# Side-chain replacements in a minibinder against a Culicoidea signalling protein

The target is a Culicoidea protein annotated "small GTPase mediated signal transduction", or possibly one domain of it.

Target sequence: MTEQQQQRKQLNVAELVENEKNKTNVNCTHCGSLMLKPGSADYVESEFNLPEPYKKKHPAPASSPAEFACEKLTHFWVVNDMFTFENIGFSNTVDQTKYLICADCEIGPVGYHDLQTKRCYVALQRVKHVDA

Starting minibinder sequence: GVSDERLYRLMMRIEKVTEGKMSKRMYYNVYNMLFYKLENGLLPYKDLEALSDEEIYQLYLSLYAEIMAR

Co-folded model of the target and the binder:
Amino acid sequence: MTEQQQQRKQLNVAELVENEKNKTNVNCTHCGSLMLKPGSADYVESEFNLPEPYKKKHPAPASSPAEFACEKLTHFWVVNDMFTFENIGFSNTVDQTKYLICADCEIGPVGYHDLQTKRCYVALQRVKHVDA
Amino acid sequence: GVSDERLYRLMMRIEKVTEGKMSKRMYYNVYNMLFYKLENGLLPYKDLEALSDEEIYQLYLSLYAEIMAR
Repeated sequence: MTEQQQQRKQLNVAELVENEKNKTNVNCTHCGSLMLKPGSADYVESEFNLPEPYKKKHPAPASSPAEFACEKLTHFWVVNDMFTFENIGFSNTVDQTKYLICADCEIGPVGYHDLQTKRCYVALQRVKHVDA
Repeated sequence: GVSDERLYRLMMRIEKVTEGKMSKRMYYNVYNMLFYKLENGLLPYKDLEALSDEEIYQLYLSLYAEIMAR
């Protein structure tokens, strides 16, 4: 990633958050399905090593997550109640987490679910932000 | 606790009694509701493995009703 791309991502984050919540719809990058309505998730900065996105024909079930390279991500939409999602799928469990996928097309991981806190974290870089 | 293996087996039984007619979205809605209920101790069954196919179908209808009520 170039510095310019990193700067554009920082600016995009600032334009995506209103009152600490998602300003826009949050949609699947592959199929466009709505995942979160505006105002439904809280913005946080936290670090997590998320497996690289799956290829469509090779979803990464929980049984193989140690074999995938990870990307350290720091910008997340946090959802405390999984039923806030319009669309979400869960993978098998890895180290007290489940990975989040699109329930319509199974692309992901778009984020993770912490089994202890029961919070879901959707990575801003793994979804599409669409004005309502 | 909620084991992935138990969830998987339960979902396979639900797919059997629904004759594979669940859409992908409905599959995940049912999975998510089961996951939530198991995670929070909200299913009334002591032994999910002992349920008959008819009981599994009734469980599915109950989950479906809750999903559609949201």

All structures and binding effects described here, however plausible, are computed predictions rather than measurements.

1. Think of replacing binder tyrosine 28 with lysine as a large downgrade to predicted binding relative to the starting design, the first incumbent. Tyr28, on helix 2, lies against target Gly89, Ile101, Ala103 and Glu106 and hydrogen bonds to that glutamate. The lysine candidate cannot be placed reliably, which suggests that a flexible positive chain is no substitute for the ring and its hydroxyl.

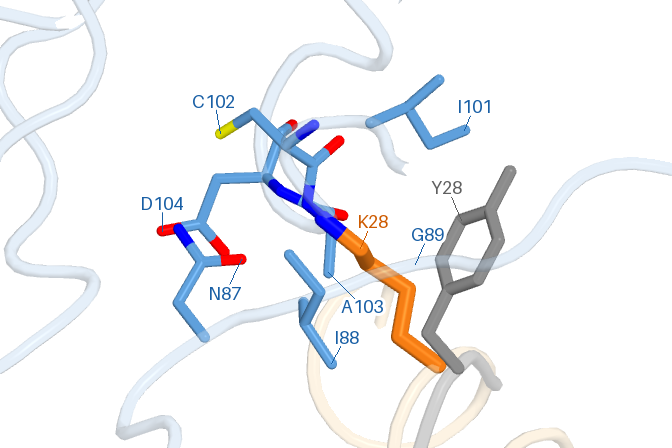
Tyrosine 28 to lysine, overlaid on the incumbent's pose near target Gly89, Ile101 and Ala103, with the old side chain gray, the new one orange and target residues blue. These views use one predicted model apiece and draw its polar contacts as dashes; the discussion ignores those that don't recur across predictions.

2. The arginine 25 to methionine candidate is predicted to bind far less avidly than the incumbent. Binder Arg25, on helix 2, forms a salt bridge with target Asp104, hydrogen bonds to Ser33 and the Glu86 backbone, and touches Asn87. Methionine offers length without charge or hydrogen bond donors, probably the reason no dependable complex emerges.

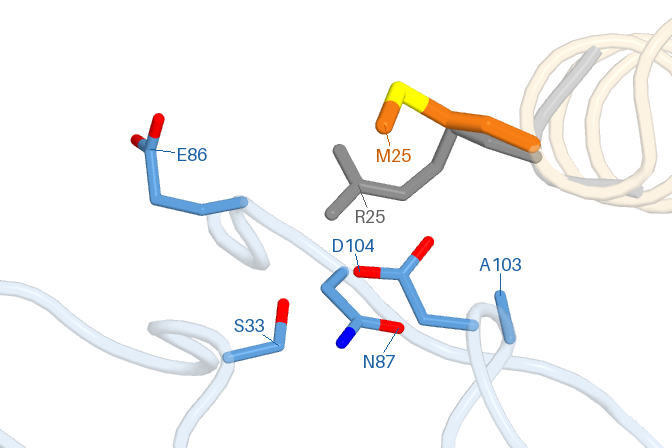
Arginine 25 to methionine, overlaid on the incumbent's pose near target Ser33, Glu86 and Asp104.

3. The modelled interaction suffers when binder aspartate 4 changes to asparagine. From helix 1, Asp4 rests against target Asn92 and Thr93, hydrogen bonds to the side chain and backbone of Thr93, and forms a salt bridge with Lys98. Asparagine has nearly the same shape, yet this candidate's placement is uncertain, pointing to a need for the negative charge.

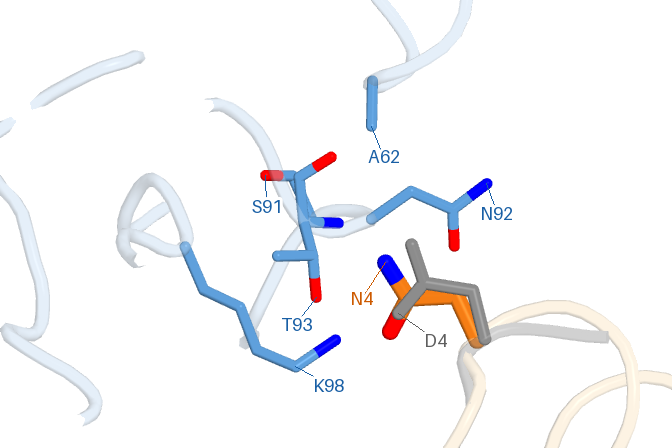
Aspartate 4 to asparagine, overlaid on the incumbent's pose near target Asn92, Thr93 and Lys98.

4. Changing binder asparagine 40 to tyrosine is not expected to alter affinity appreciably. This helix 2 position trades a hydrogen bond to target Lys118 for packing against the same residue, while binder Arg25 loses its hydrogen bond to target Ser33. Either kind of contact with Lys118 seems acceptable, and the replacement is not kept.

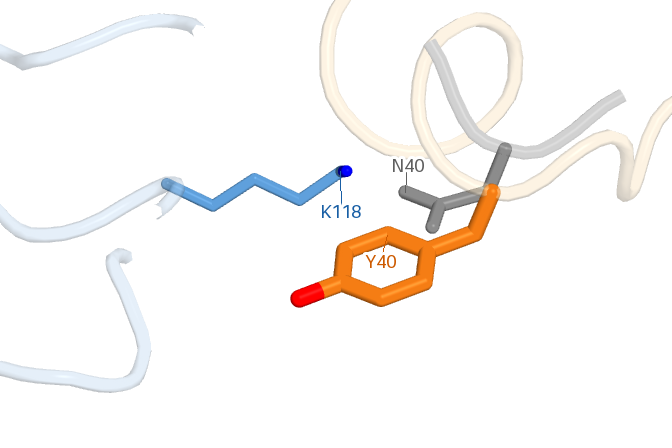
Asparagine 40 to tyrosine, beside target Lys118.

5. Think of binder aspartate 4 to leucine as a large downgrade to computed binding. Leucine's side chain can reproduce neither the hydrogen bonds to target Thr93 nor the salt bridge with Lys98, and no convincing bound arrangement results. A hydrophobic group appears poorly suited to this polar site.

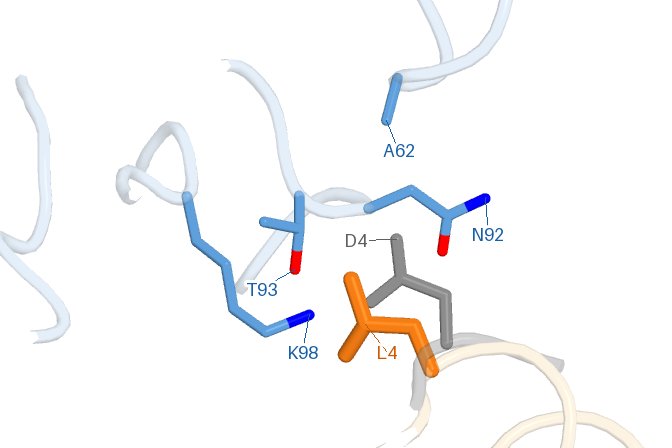
Aspartate 4 to leucine, overlaid on the incumbent's pose near target Thr93 and Lys98.

6. The arginine 70 to proline candidate is expected to bind much less avidly than the incumbent. Arg70, in the loop that ends the binder, touches only target Phe83, yet with proline the binder's position becomes uncertain. So modest a contact does not readily explain the size of the loss.

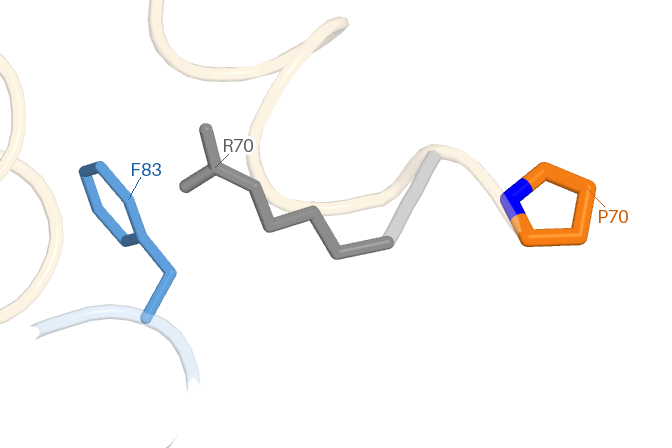
Arginine 70 to proline, overlaid on the incumbent's pose near target Phe83.

7. The predicted interaction suffers badly when binder aspartate 4 changes to histidine. The model settles on no trustworthy complex. Histidine is bulkier and lacks the negative charge, so it plausibly fits poorly where aspartate joins target Thr93 and Lys98, despite its own ability to form hydrogen bonds.

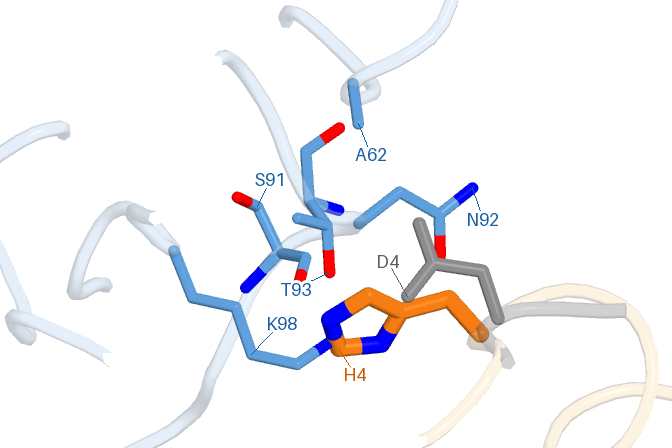
Aspartate 4 to histidine, overlaid on the incumbent's pose near target Asn92, Thr93 and Lys98.

8. Changing binder arginine 70 to valine is predicted to reduce affinity sharply. The binding geometry is again unresolved, so proline's backbone restriction is unlikely to be the whole story here. Arginine's reach toward target Phe83, or its charge, may matter, but the contacts do not settle the question.

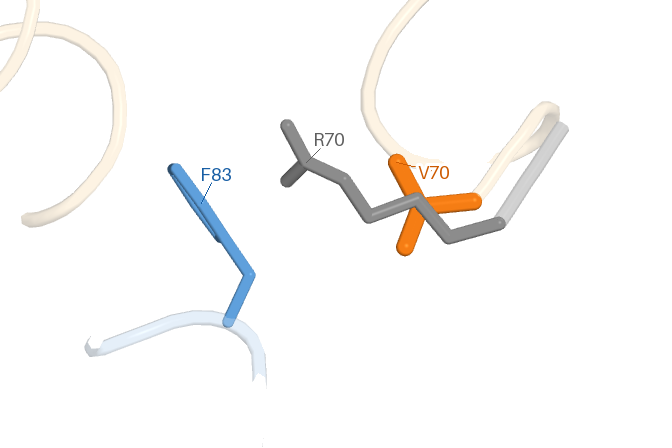
Arginine 70 to valine, beside target Phe83.

9. Think of binder arginine 25 to glutamate as a severe downgrade to modelled binding. The candidate has no reliable placement, and in the incumbent's pose it would point a negative charge at target Asp104. Since neutral methionine also fares very poorly, losing arginine's salt bridge and hydrogen bonds may be explanation enough, even without repulsion.

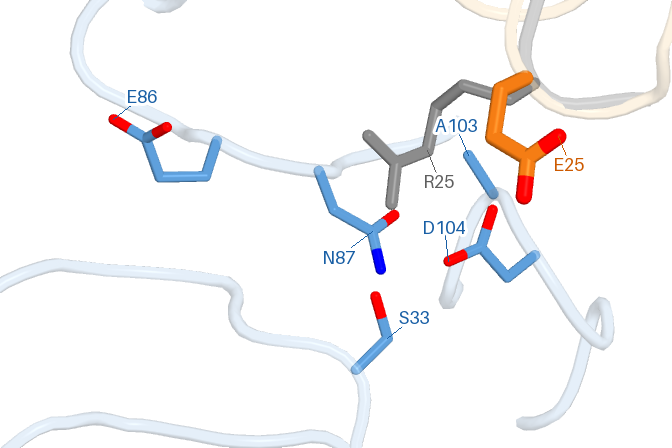
Arginine 25 to glutamate, overlaid on the incumbent's pose near target Ser33, Glu86 and Asp104.

10. The phenylalanine 35 to asparagine candidate is predicted to bind far less avidly than the incumbent. Binder Phe35, on helix 2, nestles among target Met82, Phe90, Lys98, His113 and Leu115. A small polar amide would presumably leave this largely hydrophobic pocket underfilled, and the model finds no well-defined complex.

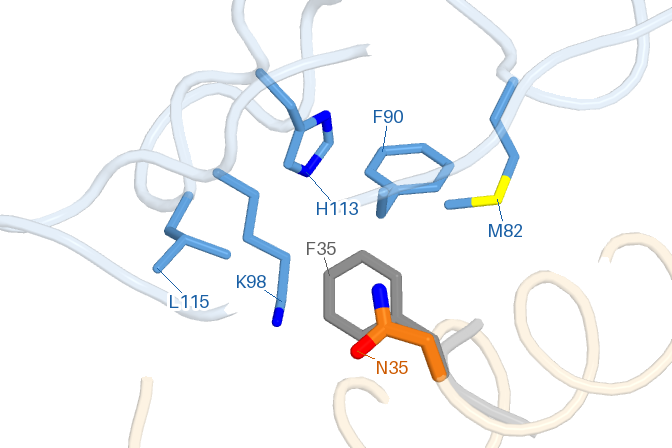
Phenylalanine 35 to asparagine, overlaid on the incumbent's pose near target Met82, Phe90 and Leu115.

11. The computed interaction suffers greatly when binder lysine 24 changes to leucine. Lys24, on helix 2, lies along target loop residues Ala103, Asp104 and Glu106 and forms a salt bridge with the last. With leucine the docking is doubtful, perhaps because a branched hydrophobic group has no polar contact to offer this acidic loop.

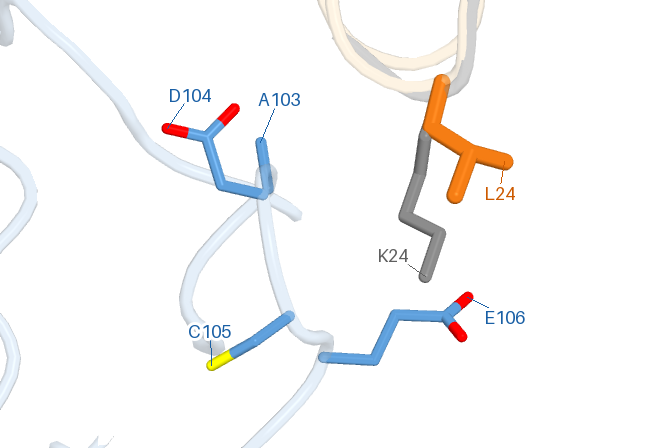
Lysine 24 to leucine, overlaid on the incumbent's pose near target Ala103, Asp104 and Glu106.

12. Changing binder lysine 24 to serine is predicted to boost affinity. Serine gives up the salt bridge with target Glu106 and instead hydrogen bonds to the Ala103 backbone. Binder Arg25 gains packing against target Asp104, while binder Tyr36 loses contact with target Met82. The salt bridge thus looks dispensable, and a small polar residue may fit this loop more closely. This candidate becomes the incumbent.

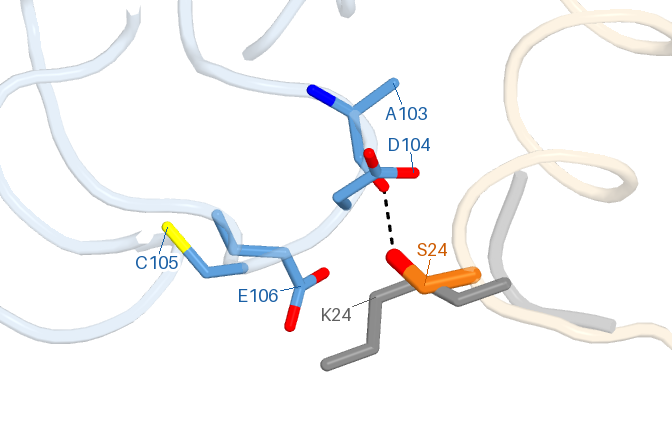
Lysine 24 to serine, beside target Ala103, Asp104 and Glu106.

13. Think of binder aspartate 4 to glutamate as a large downgrade to predicted binding against the Ser24 incumbent. Glutamate keeps the salt bridge with target Lys98 but loses the hydrogen bonds and packing with Thr93. Elsewhere, binder Glu39 gains a salt bridge with target Lys118, and binder Arg25 stops touching target Asn87. Charge alone seems insufficient, as the extra methylene probably puts the carboxylate out of register with Thr93.

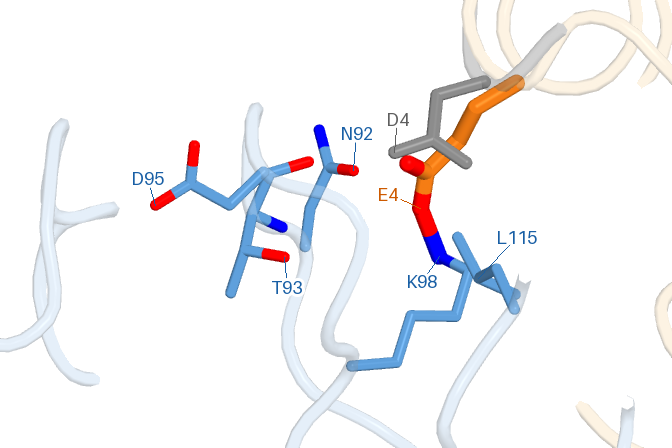
Aspartate 4 to glutamate near target Thr93 and Lys98, with the incumbent overlaid on the candidate's pose.

14. The glutamate 19 to glycine candidate is expected to bind about as well as the incumbent. Neither residue makes a lasting contact with the target from this binder loop, which likely accounts for the tolerance. The incumbent retains Glu19.

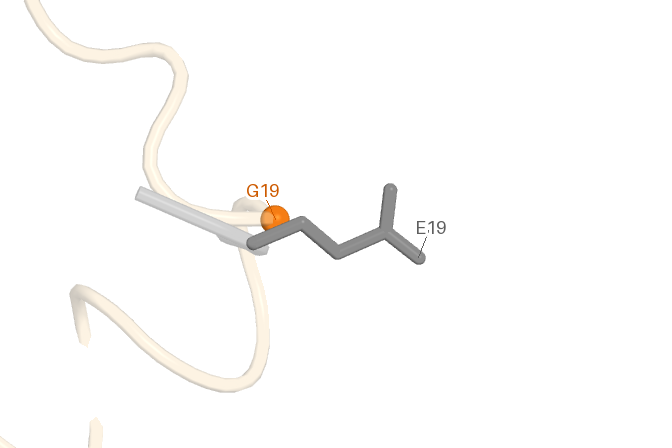
Glutamate 19 to glycine, with no target residue near enough to be drawn.

15. The modelled interaction suffers heavily when binder aspartate 4 changes to arginine. No credible bound position is found. A long positive side chain would face target Lys98 in place of the short acid that also bonds to Thr93, so both size and charge probably count against it.

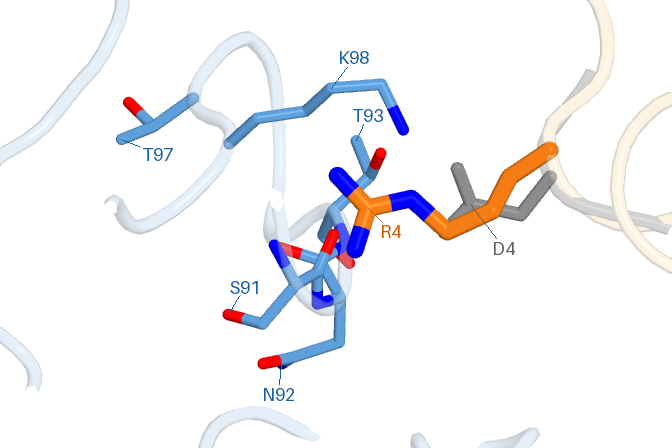
Aspartate 4 to arginine, overlaid on the incumbent's pose near target Asn92, Thr93 and Lys98.

16. Changing binder phenylalanine 35 to tryptophan is predicted to boost affinity greatly. Tryptophan touches the same target residues, Met82, Phe90, Lys98, His113 and Leu115, while binder Tyr31 loses a packing contact with target Phe90. The unchanged partners do not explain the gain by themselves, but the larger ring may fill the pocket better, consistent with the poor showing of asparagine. Trp35 joins Ser24 in the incumbent.

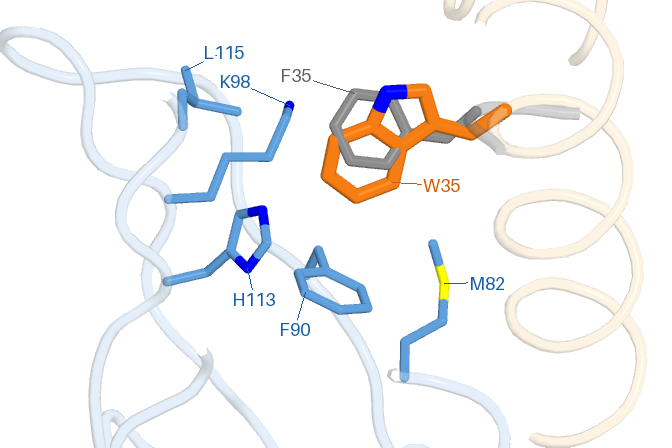
Phenylalanine 35 to tryptophan, among target Met82, Phe90, Lys98, His113 and Leu115.

17. Think of binder asparagine 32 to isoleucine as a large downgrade to computed binding. Asn32, on helix 2, hydrogen bonds to the backbone of target Ile88 and touches Met82 and Phe90, whereas isoleucine meets Met82 and Phe83 in a shifted pose. Binder Asp4 loses its Asn92 contact and Thr93 hydrogen bonds on the target and pairs with target Lys118. New packing of binder Arg25 against target Ala103, and binder Tyr27 against target Phe90, does not compensate. The asparagine's hydrogen bond may help hold the binder in register, and the incumbent stands.

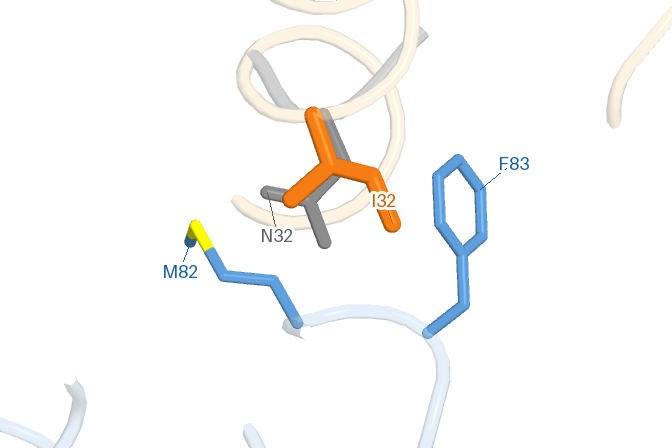
Asparagine 32 to isoleucine near target Met82 and Phe83, with the incumbent overlaid on the candidate's pose.

The best design overall is candidate 16, which carries lysine 24 to serine and phenylalanine 35 to tryptophan. It is predicted to bind far better than the starting design, and its interface is modelled with confidence.

Final minibinder sequence: GVSDERLYRLMMRIEKVTEGKMSSRMYYNVYNMLWYKLENGLLPYKDLEALSDEEIYQLYLSLYAEIMAR

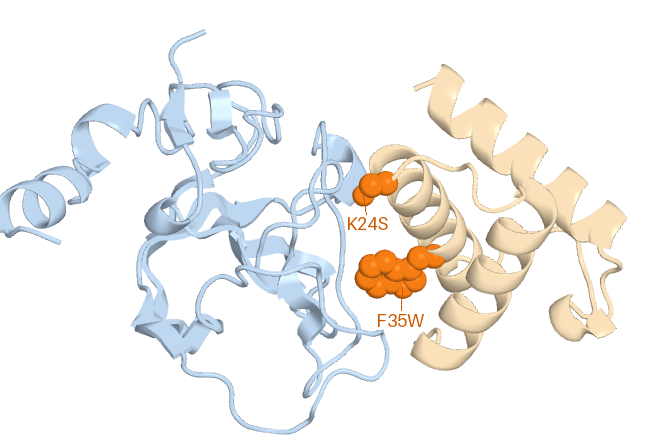
The whole final complex, with the target pale blue, the binder pale orange and the replaced side chains, Ser24 and Trp35, as orange spheres.

For this target, the predictions favor a binder that presents aromatic and precisely placed polar side chains along helix 2. Binder position 35 does best with a large aromatic, tryptophan over phenylalanine, in the pocket around target Met82, Phe90 and Leu115. At the target loop from Ala103 to Glu106, they favor a small hydrogen bonding residue at binder position 24, arginine at 25 and tyrosine at 28. Binder position 32 prefers asparagine, whose amide reaches the backbone of target Ile88. On helix 1, position 4 appears to need both the charge and the short reach of aspartate to engage target Thr93 and Lys98 together.

Binder Arg70 is worth keeping beside target Phe83, although the reason is unclear. Binder Tyr31, Met33 and Tyr36 also touch the target but remain untested, while positions 19 and 40 each tolerate the one replacement tried. The predictions argue against hydrophobic replacements at binder positions 4, 24, 25, 32 and 70, reversing the charge at 4 or 25, neutralizing or lengthening the acid at 4, and exchanging the rings at 28 or 35 for non-aromatic polar side chains.